The target was a DUF4376 domain-containing protein from Pseudomonadaceae.

Target sequence: MNIDFSKIITASDKQAKQEQALRDAFKLARAAAVKAITVTTASGQVFDGDETSQGRMARAILGLESAGDGATVRWVLHDNTSVDVGAPELREALALAGQAQADLWVQPQG

Starting minibinder sequence: SSEELVAAAATILIGYATLRRRYARRLPINYETISGVRRFLADLRRFLDEIGDDSEEARKARRAIDRMEELLNQ

Co-folded model of the target and the binder:
């Protein structure tokens, strides 16, 4: 009986390549999903929630809290309209975006 | 192809993120292995069946799950 070890090694190599391609695909897909995060606050307004927008939200919140109650900042929403928003709505949007991103990164223990 | 894998995976993850926010349901995600991905897809399909959402987001997610299963079975 002749065992073809080249076929056994080739099948193992194929599975390893498939799993690497899958890992790479999901890493790229996760990055794309994070870039595409949008969140809807209780007001019904839809904010971009990608990592850059989250950083801008965090900085804007700090600035608004320094400016006193009722301060607002001009914000460009997901549909490119501009609105005046206060710190409470930006905090809501940031929390929603952070949670959406966290849900994409969690790896369960097997 | 790897492009098809990325496209299906992205549609699935974006759809999951949207539906997770809408229905407050978290699912474990493991994409380090083929079996981990199959489990995530099965869980997500079960979630979609349970909620019965007929939205375009849910339909896109189902089609992407079907496409990913096809690619995994090649």

All structures and effects on binding are a prediction model's estimates, presumably reasonable but not measured.

## Variant 1: A9G

Relative to the starting design, the first template, A9G did not alter the predicted association with the target. In binder helix 1, A9 rested against target F26, whereas glycine only grazed target F26 and A29. Elsewhere, binder R21 replaced R26 as a salt-bridge partner of target D103. The methyl group appeared dispensable, but removing it brought no advantage, so A9 stayed.

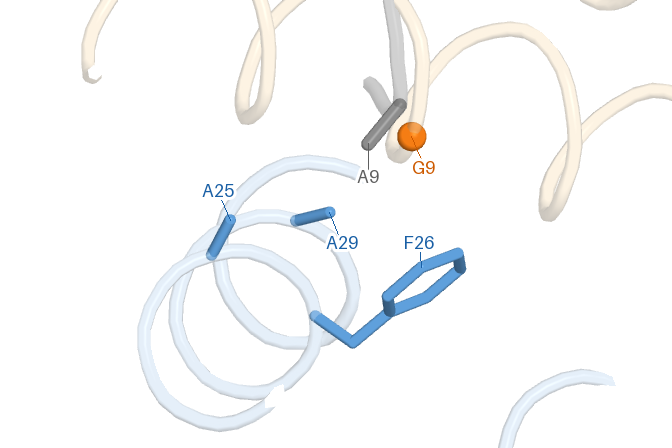
Binder mutation A9G beside target A25, F26 and A29, with the old side chain in gray, the new residue in orange and the target in blue. Each close-up shows one of several predicted models, with close polar atoms joined by dashes; some don't hold up in repeat predictions, and the text doesn't count them.

## Variant 2: M68I

The M68I variant was predicted to bind the target worse. From binder helix 3, both residues packed against target F26, but the variant lost hydrogen bonds from binder Y31 to target R30 and from the binder I34 backbone to target E19. Isoleucine branches close to the backbone and may have fitted less easily than flexible methionine. The template kept M68.

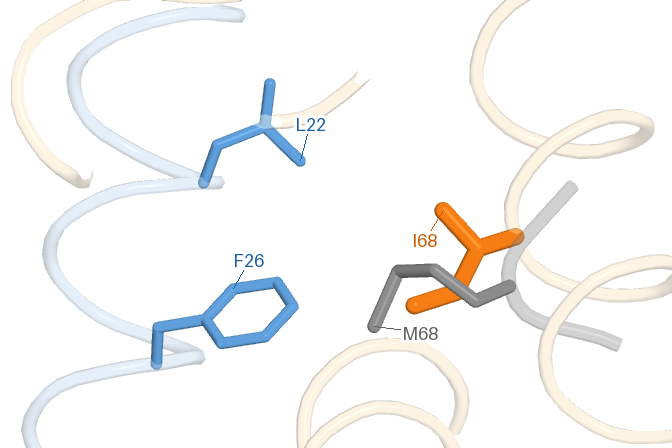
Binder mutation M68I with target L22 and F26.

## Variant 3: R20Q+E32D

Introducing R20Q+E32D left predicted binding intact. In binder helix 1, Q20 still lay against target D103 but could not form arginine's salt bridge. In the binder loop, D32 preserved the packing and backbone hydrogen bond that E32 made with target R23. The salt bridge at position 20 therefore seemed unnecessary. Neither mutation was carried forward.

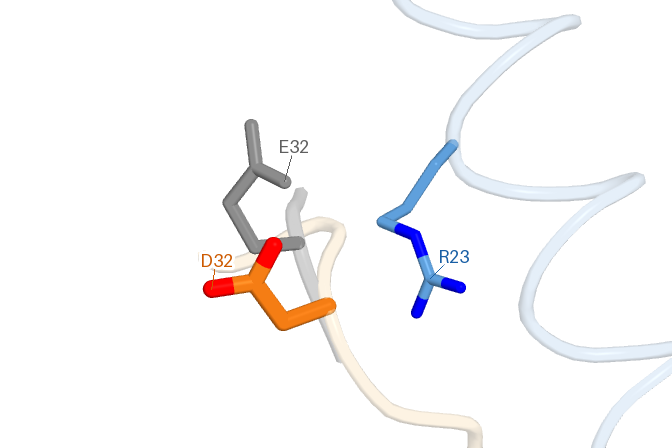
Binder mutation E32D next to target R23.

## Variant 4: T11A+I34V

Compared with the template, T11A+I34V made little difference to the modelled association. Position 11, in binder helix 1, had no lasting target contact with either residue. In helix 2, V34 packed against target Q18 and E19 as I34 had, and added target L22, but lost the backbone hydrogen bond to E19. The smaller hydrophobic side chain seemed to be tolerated, and the template was unchanged.

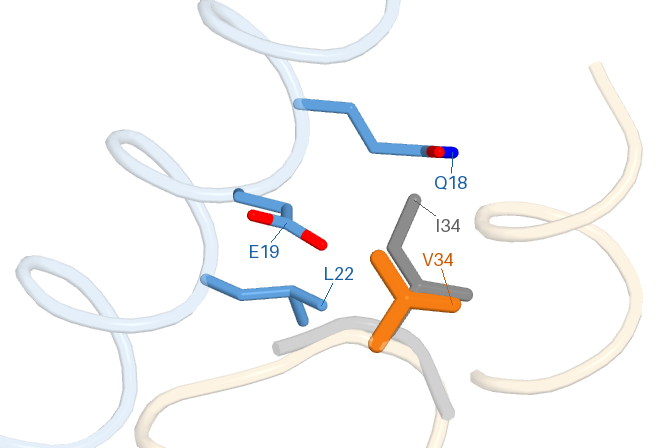
Binder mutation I34V among target Q18, E19 and L22.

## Variant 5: R20Y+I34N

The R20Y+I34N variant bound the target worse in the prediction and was dropped. Binder Y20 touched target D103 without a salt bridge. Binder N34 gave up contact with target Q18 and hydrogen-bonded to target E19 and R23, while binder loop residues Y31 and E32 lost their hydrogen bonds to the target. New polar contacts can thus come at the expense of existing ones, although the cost here could not be divided between asparagine and the bulky tyrosine.

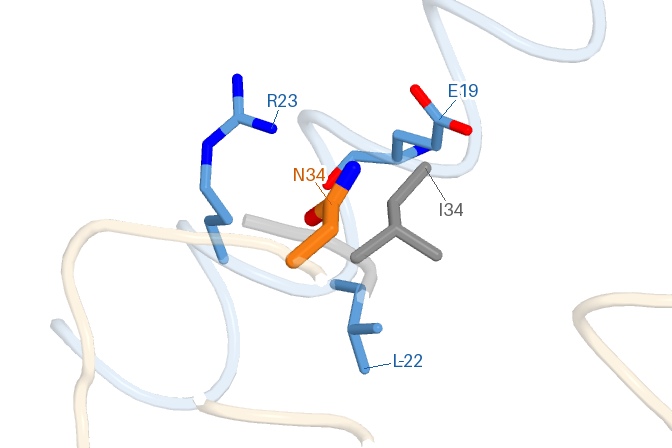
Binder mutation I34N with target E19, L22 and R23, the old binder overlaid on the new pose.

## Variant 6: R20S+D43N

Introducing R20S+D43N raised predicted binding. Binder S20 only brushed target D103, where arginine had packed and formed a salt bridge. Position 43, in binder helix 2, made no persistent target contact before or after. The contacts did not explain the gain, and neither mutation was tested alone. Together they removed a positive and a negative charge, and both entered the new template.

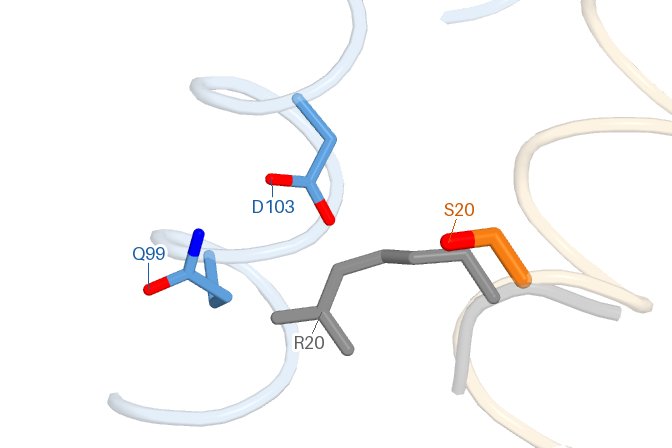
Binder mutation R20S near target Q99 and D103.

## Variant 7: L5F+P28I

Relative to the new template, L5F+P28I weakened the computed association. In binder helix 1, L5 sat against target A21, L22 and A25, while phenylalanine exchanged the A21 contact for target F26. In the loop, binder I28 scarcely reached target Q109. Farther off, binder I14 lost target A36. The larger ring may have displaced the helix, or losing proline may have loosened the loop. Neither mutation was kept.

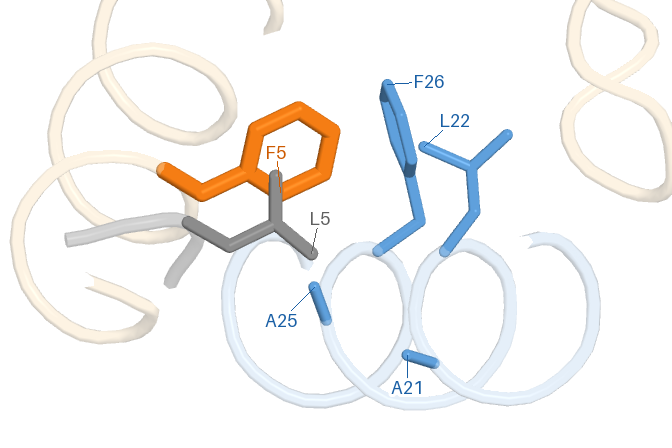
Binder mutation L5F against target A21, L22, A25 and F26.

## Variant 8: V6I+I29F

The V6I+I29F variant was expected to bind worse. In binder helix 1, I6 met target A25 and L28 just as valine had. The clearer change was in the binder loop, where I29 had packed against target L104 and F29 turned to target F26 instead. Leaving L104 was a plausible cost, but the added bulk at position 6 could also have mattered. Both mutations were discarded.

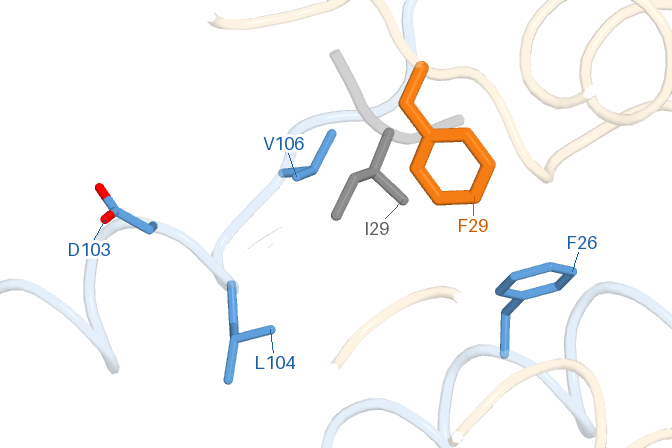
Binder mutation I29F with target F26, D103, L104 and V106.

## Variant 9: A17G

Introducing A17G increased modelled binding, and this variant became the template. In binder helix 1, A17 had only skimmed target L104, and glycine made no stable contact. Binder R21 also lost its hydrogen bond to the backbone of target T38. No new contact accounted for the improvement. Glycine usually destabilizes a helix, but here the extra room may have let the surfaces settle together.

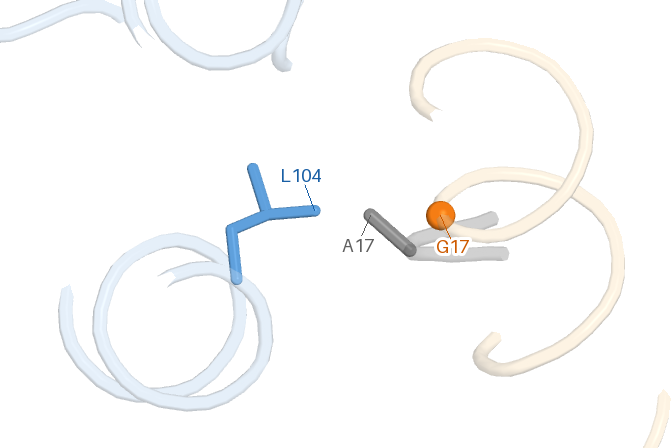
Binder mutation A17G opposite target L104.

## Variant 10: L5E+Y31F

Against that template, L5E+Y31F greatly weakened the predicted association and was rejected. Binder E5 lost leucine's packing against target A21, L22 and A25, a nonpolar patch poorly suited to a carboxylate. In the binder loop, F31 kept tyrosine's contact with target F26 and also packed against target R30. The binder shifted on the target, and its V6 and A9 lost their former partners. Glutamate was a chemically plausible cause, although its effect was not separated from the loss of tyrosine's hydroxyl.

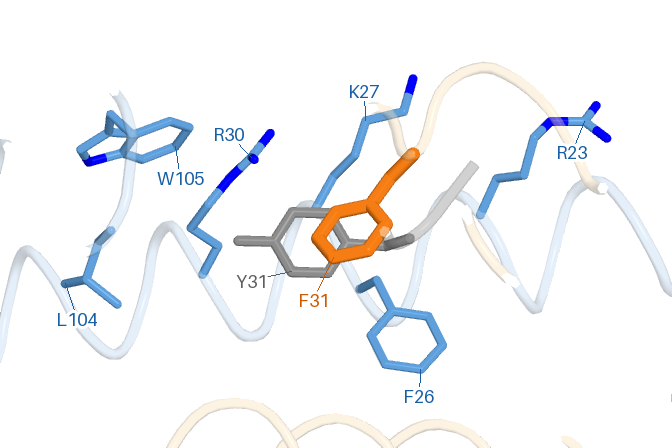
Binder mutation Y31F with target residues including R23, F26, K27 and R30.

## Variant 11: A9I+L27F

The A9I+L27F variant was computed to bind worse, so the template stood. Binder I9 reached target A25 and A29 in addition to F26, while loop position 27 remained without lasting target contact. However, binder L5 lost target A21 and binder I14 lost target A36. Isoleucine may have wedged helix 1 away from the target, though an indirect effect of L27F remained possible.

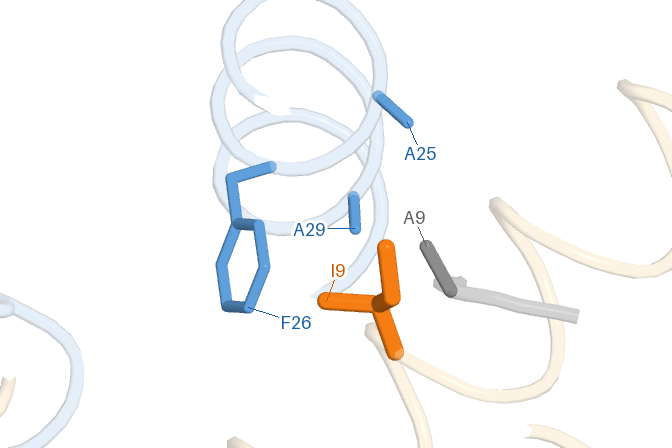
Binder mutation A9I facing target A25, F26 and A29.

## Variant 12: I14A+R26E

Introducing I14A+R26E sharply lowered predicted binding. In binder helix 1, I14 had covered target A33 and A36, which the shorter alanine no longer reached. In the binder loop, R26 had lain against target D103, and E26 put a negative charge beside that aspartate. Lost hydrophobic packing and charge repulsion could each have contributed. Neither mutation was retained.

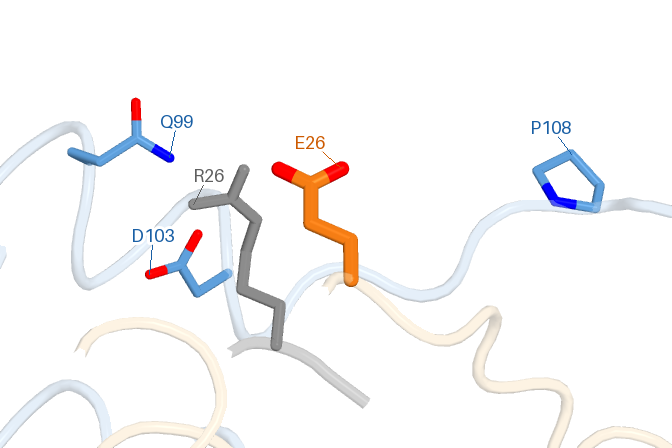
Binder mutation R26E near target Q99, D103 and P108.

## Variant 13: R21F

Relative to the template, R21F weakened the modelled association and was set aside. In binder helix 1, R21 had packed against target A100, whereas phenylalanine contacted target V39 and L96. Finding hydrophobic partners was evidently not enough, perhaps because the rigid ring was too large or poorly shaped for this site.

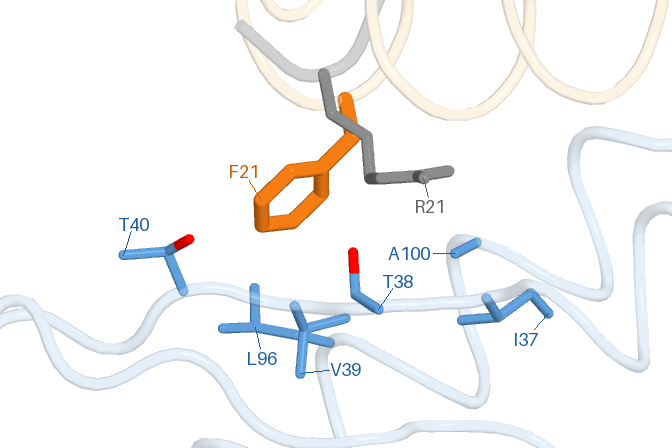
Binder mutation R21F with target residues including V39, L96 and A100.

## Variant 14: R21V+I34V

The R21V+I34V variant was predicted to bind better and became the template. Binder V21 kept the contact with target A100 and added target L96 and Q99. Binder V34 added target L22, this time preserving the backbone hydrogen bond to target E19. Binder L13 also reached target L104, while binder Y16 packed against target D103 and binder S20 hydrogen-bonded to it.

A compact residue at position 21 may have seated helix 1 more closely. The neutral result for T11A+I34V fitted that reading, but it came from an earlier template and did not isolate R21V.

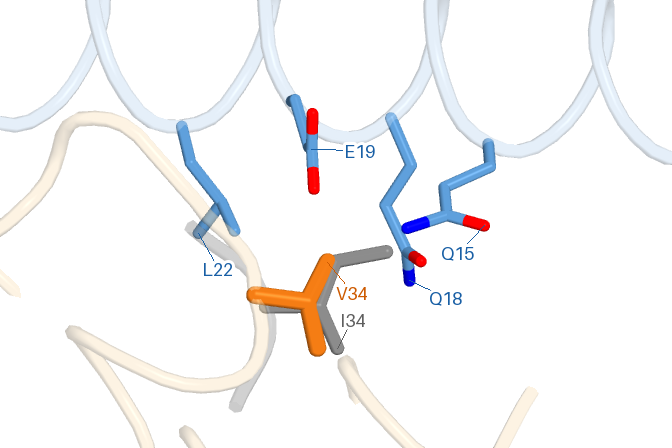
Binder mutation I34V beside target Q15, Q18, E19 and L22.

## Variant 15: T33S+M68L

Introducing T33S+M68L left computed binding about the same, and neither mutation was adopted. In the binder loop, T33 had packed against target E19, while serine only grazed target E19 and L22. Binder Y31 lost contact with target R23 and K27. Binder L68 maintained methionine's packing against target F26. Leucine branches farther from the backbone than isoleucine, which might explain why it seemed better tolerated here.

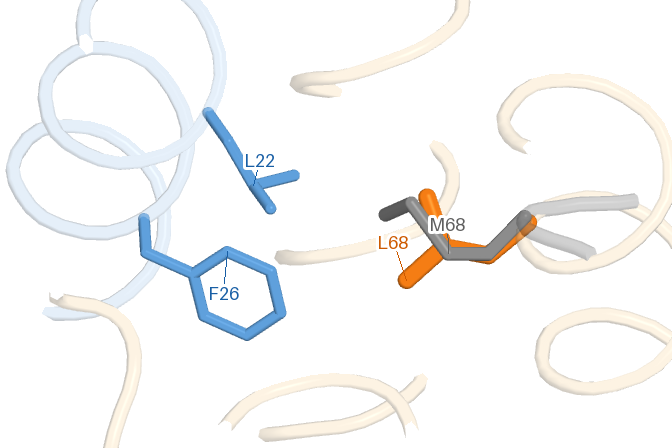
Binder mutation M68L alongside target L22 and F26.

## Variant 16: L13Q

Compared with the template, L13Q greatly weakened the predicted association and was not kept. In binder helix 1, L13 nestled among target F26, A29, R30 and L104. Glutamine kept most of that packing and hydrogen-bonded to the backbone of target F26, but both it and binder I29 lost target L104. The hydrogen bond probably could not repay the cost of stripping water from an amide in a largely nonpolar site.

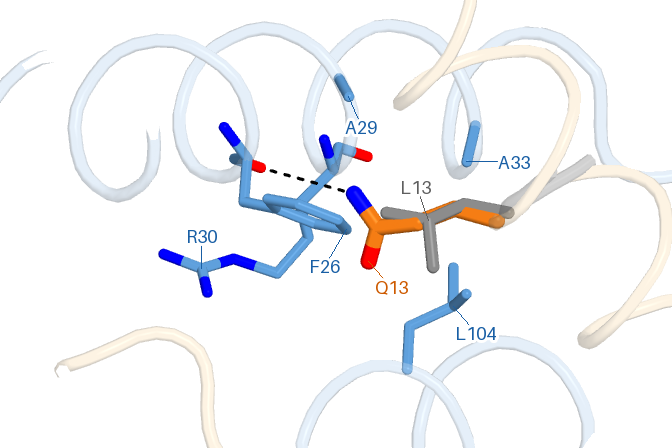
Binder mutation L13Q amid target F26, A29, R30, A33 and L104.

## The final design and the target's preferences

The best design was variant 14, carrying A17G+R20S+R21V+I34V+D43N. It was predicted to bind far better than the starting design, with a confidently modelled interface.

Final sequence: SSEELVAAAATILIGYGTLSVRYARRLPINYETVSGVRRFLANLRRFLDEIGDDSEEARKARRAIDRMEELLNQ

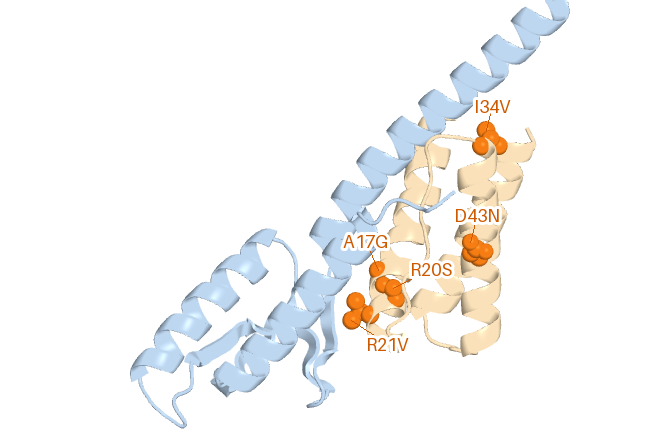
The final complex, with the target in pale blue, the binder in pale orange and the side chains that differ from the start as orange spheres.

The predictions favored a hydrophobic face on binder helix 1. The evidence was clearest for L13, while L5 and I14 were supported by paired mutations. Binder A9, Y31, V37 and M68 joined L13 around target F26, with leucine apparently acceptable at 68. Binder I29 covered target L104, and valine or isoleucine at binder position 34 suited the surface around target Q18 and E19.

Near target A100, D103 and L104, the favored designs had compact binder residues, namely G17, S20 and V21. They retained binder R26 as a positive partner for target D103 and needed no charge at position 20.

The predictions argued against glutamine at binder position 13, phenylalanine at 21 and isoleucine at 68. Less certainly, because the mutations came in pairs, they disfavored negative charge at 5 or 26, truncation at 14, asparagine at 34 and added bulk at 5, 9 or 29.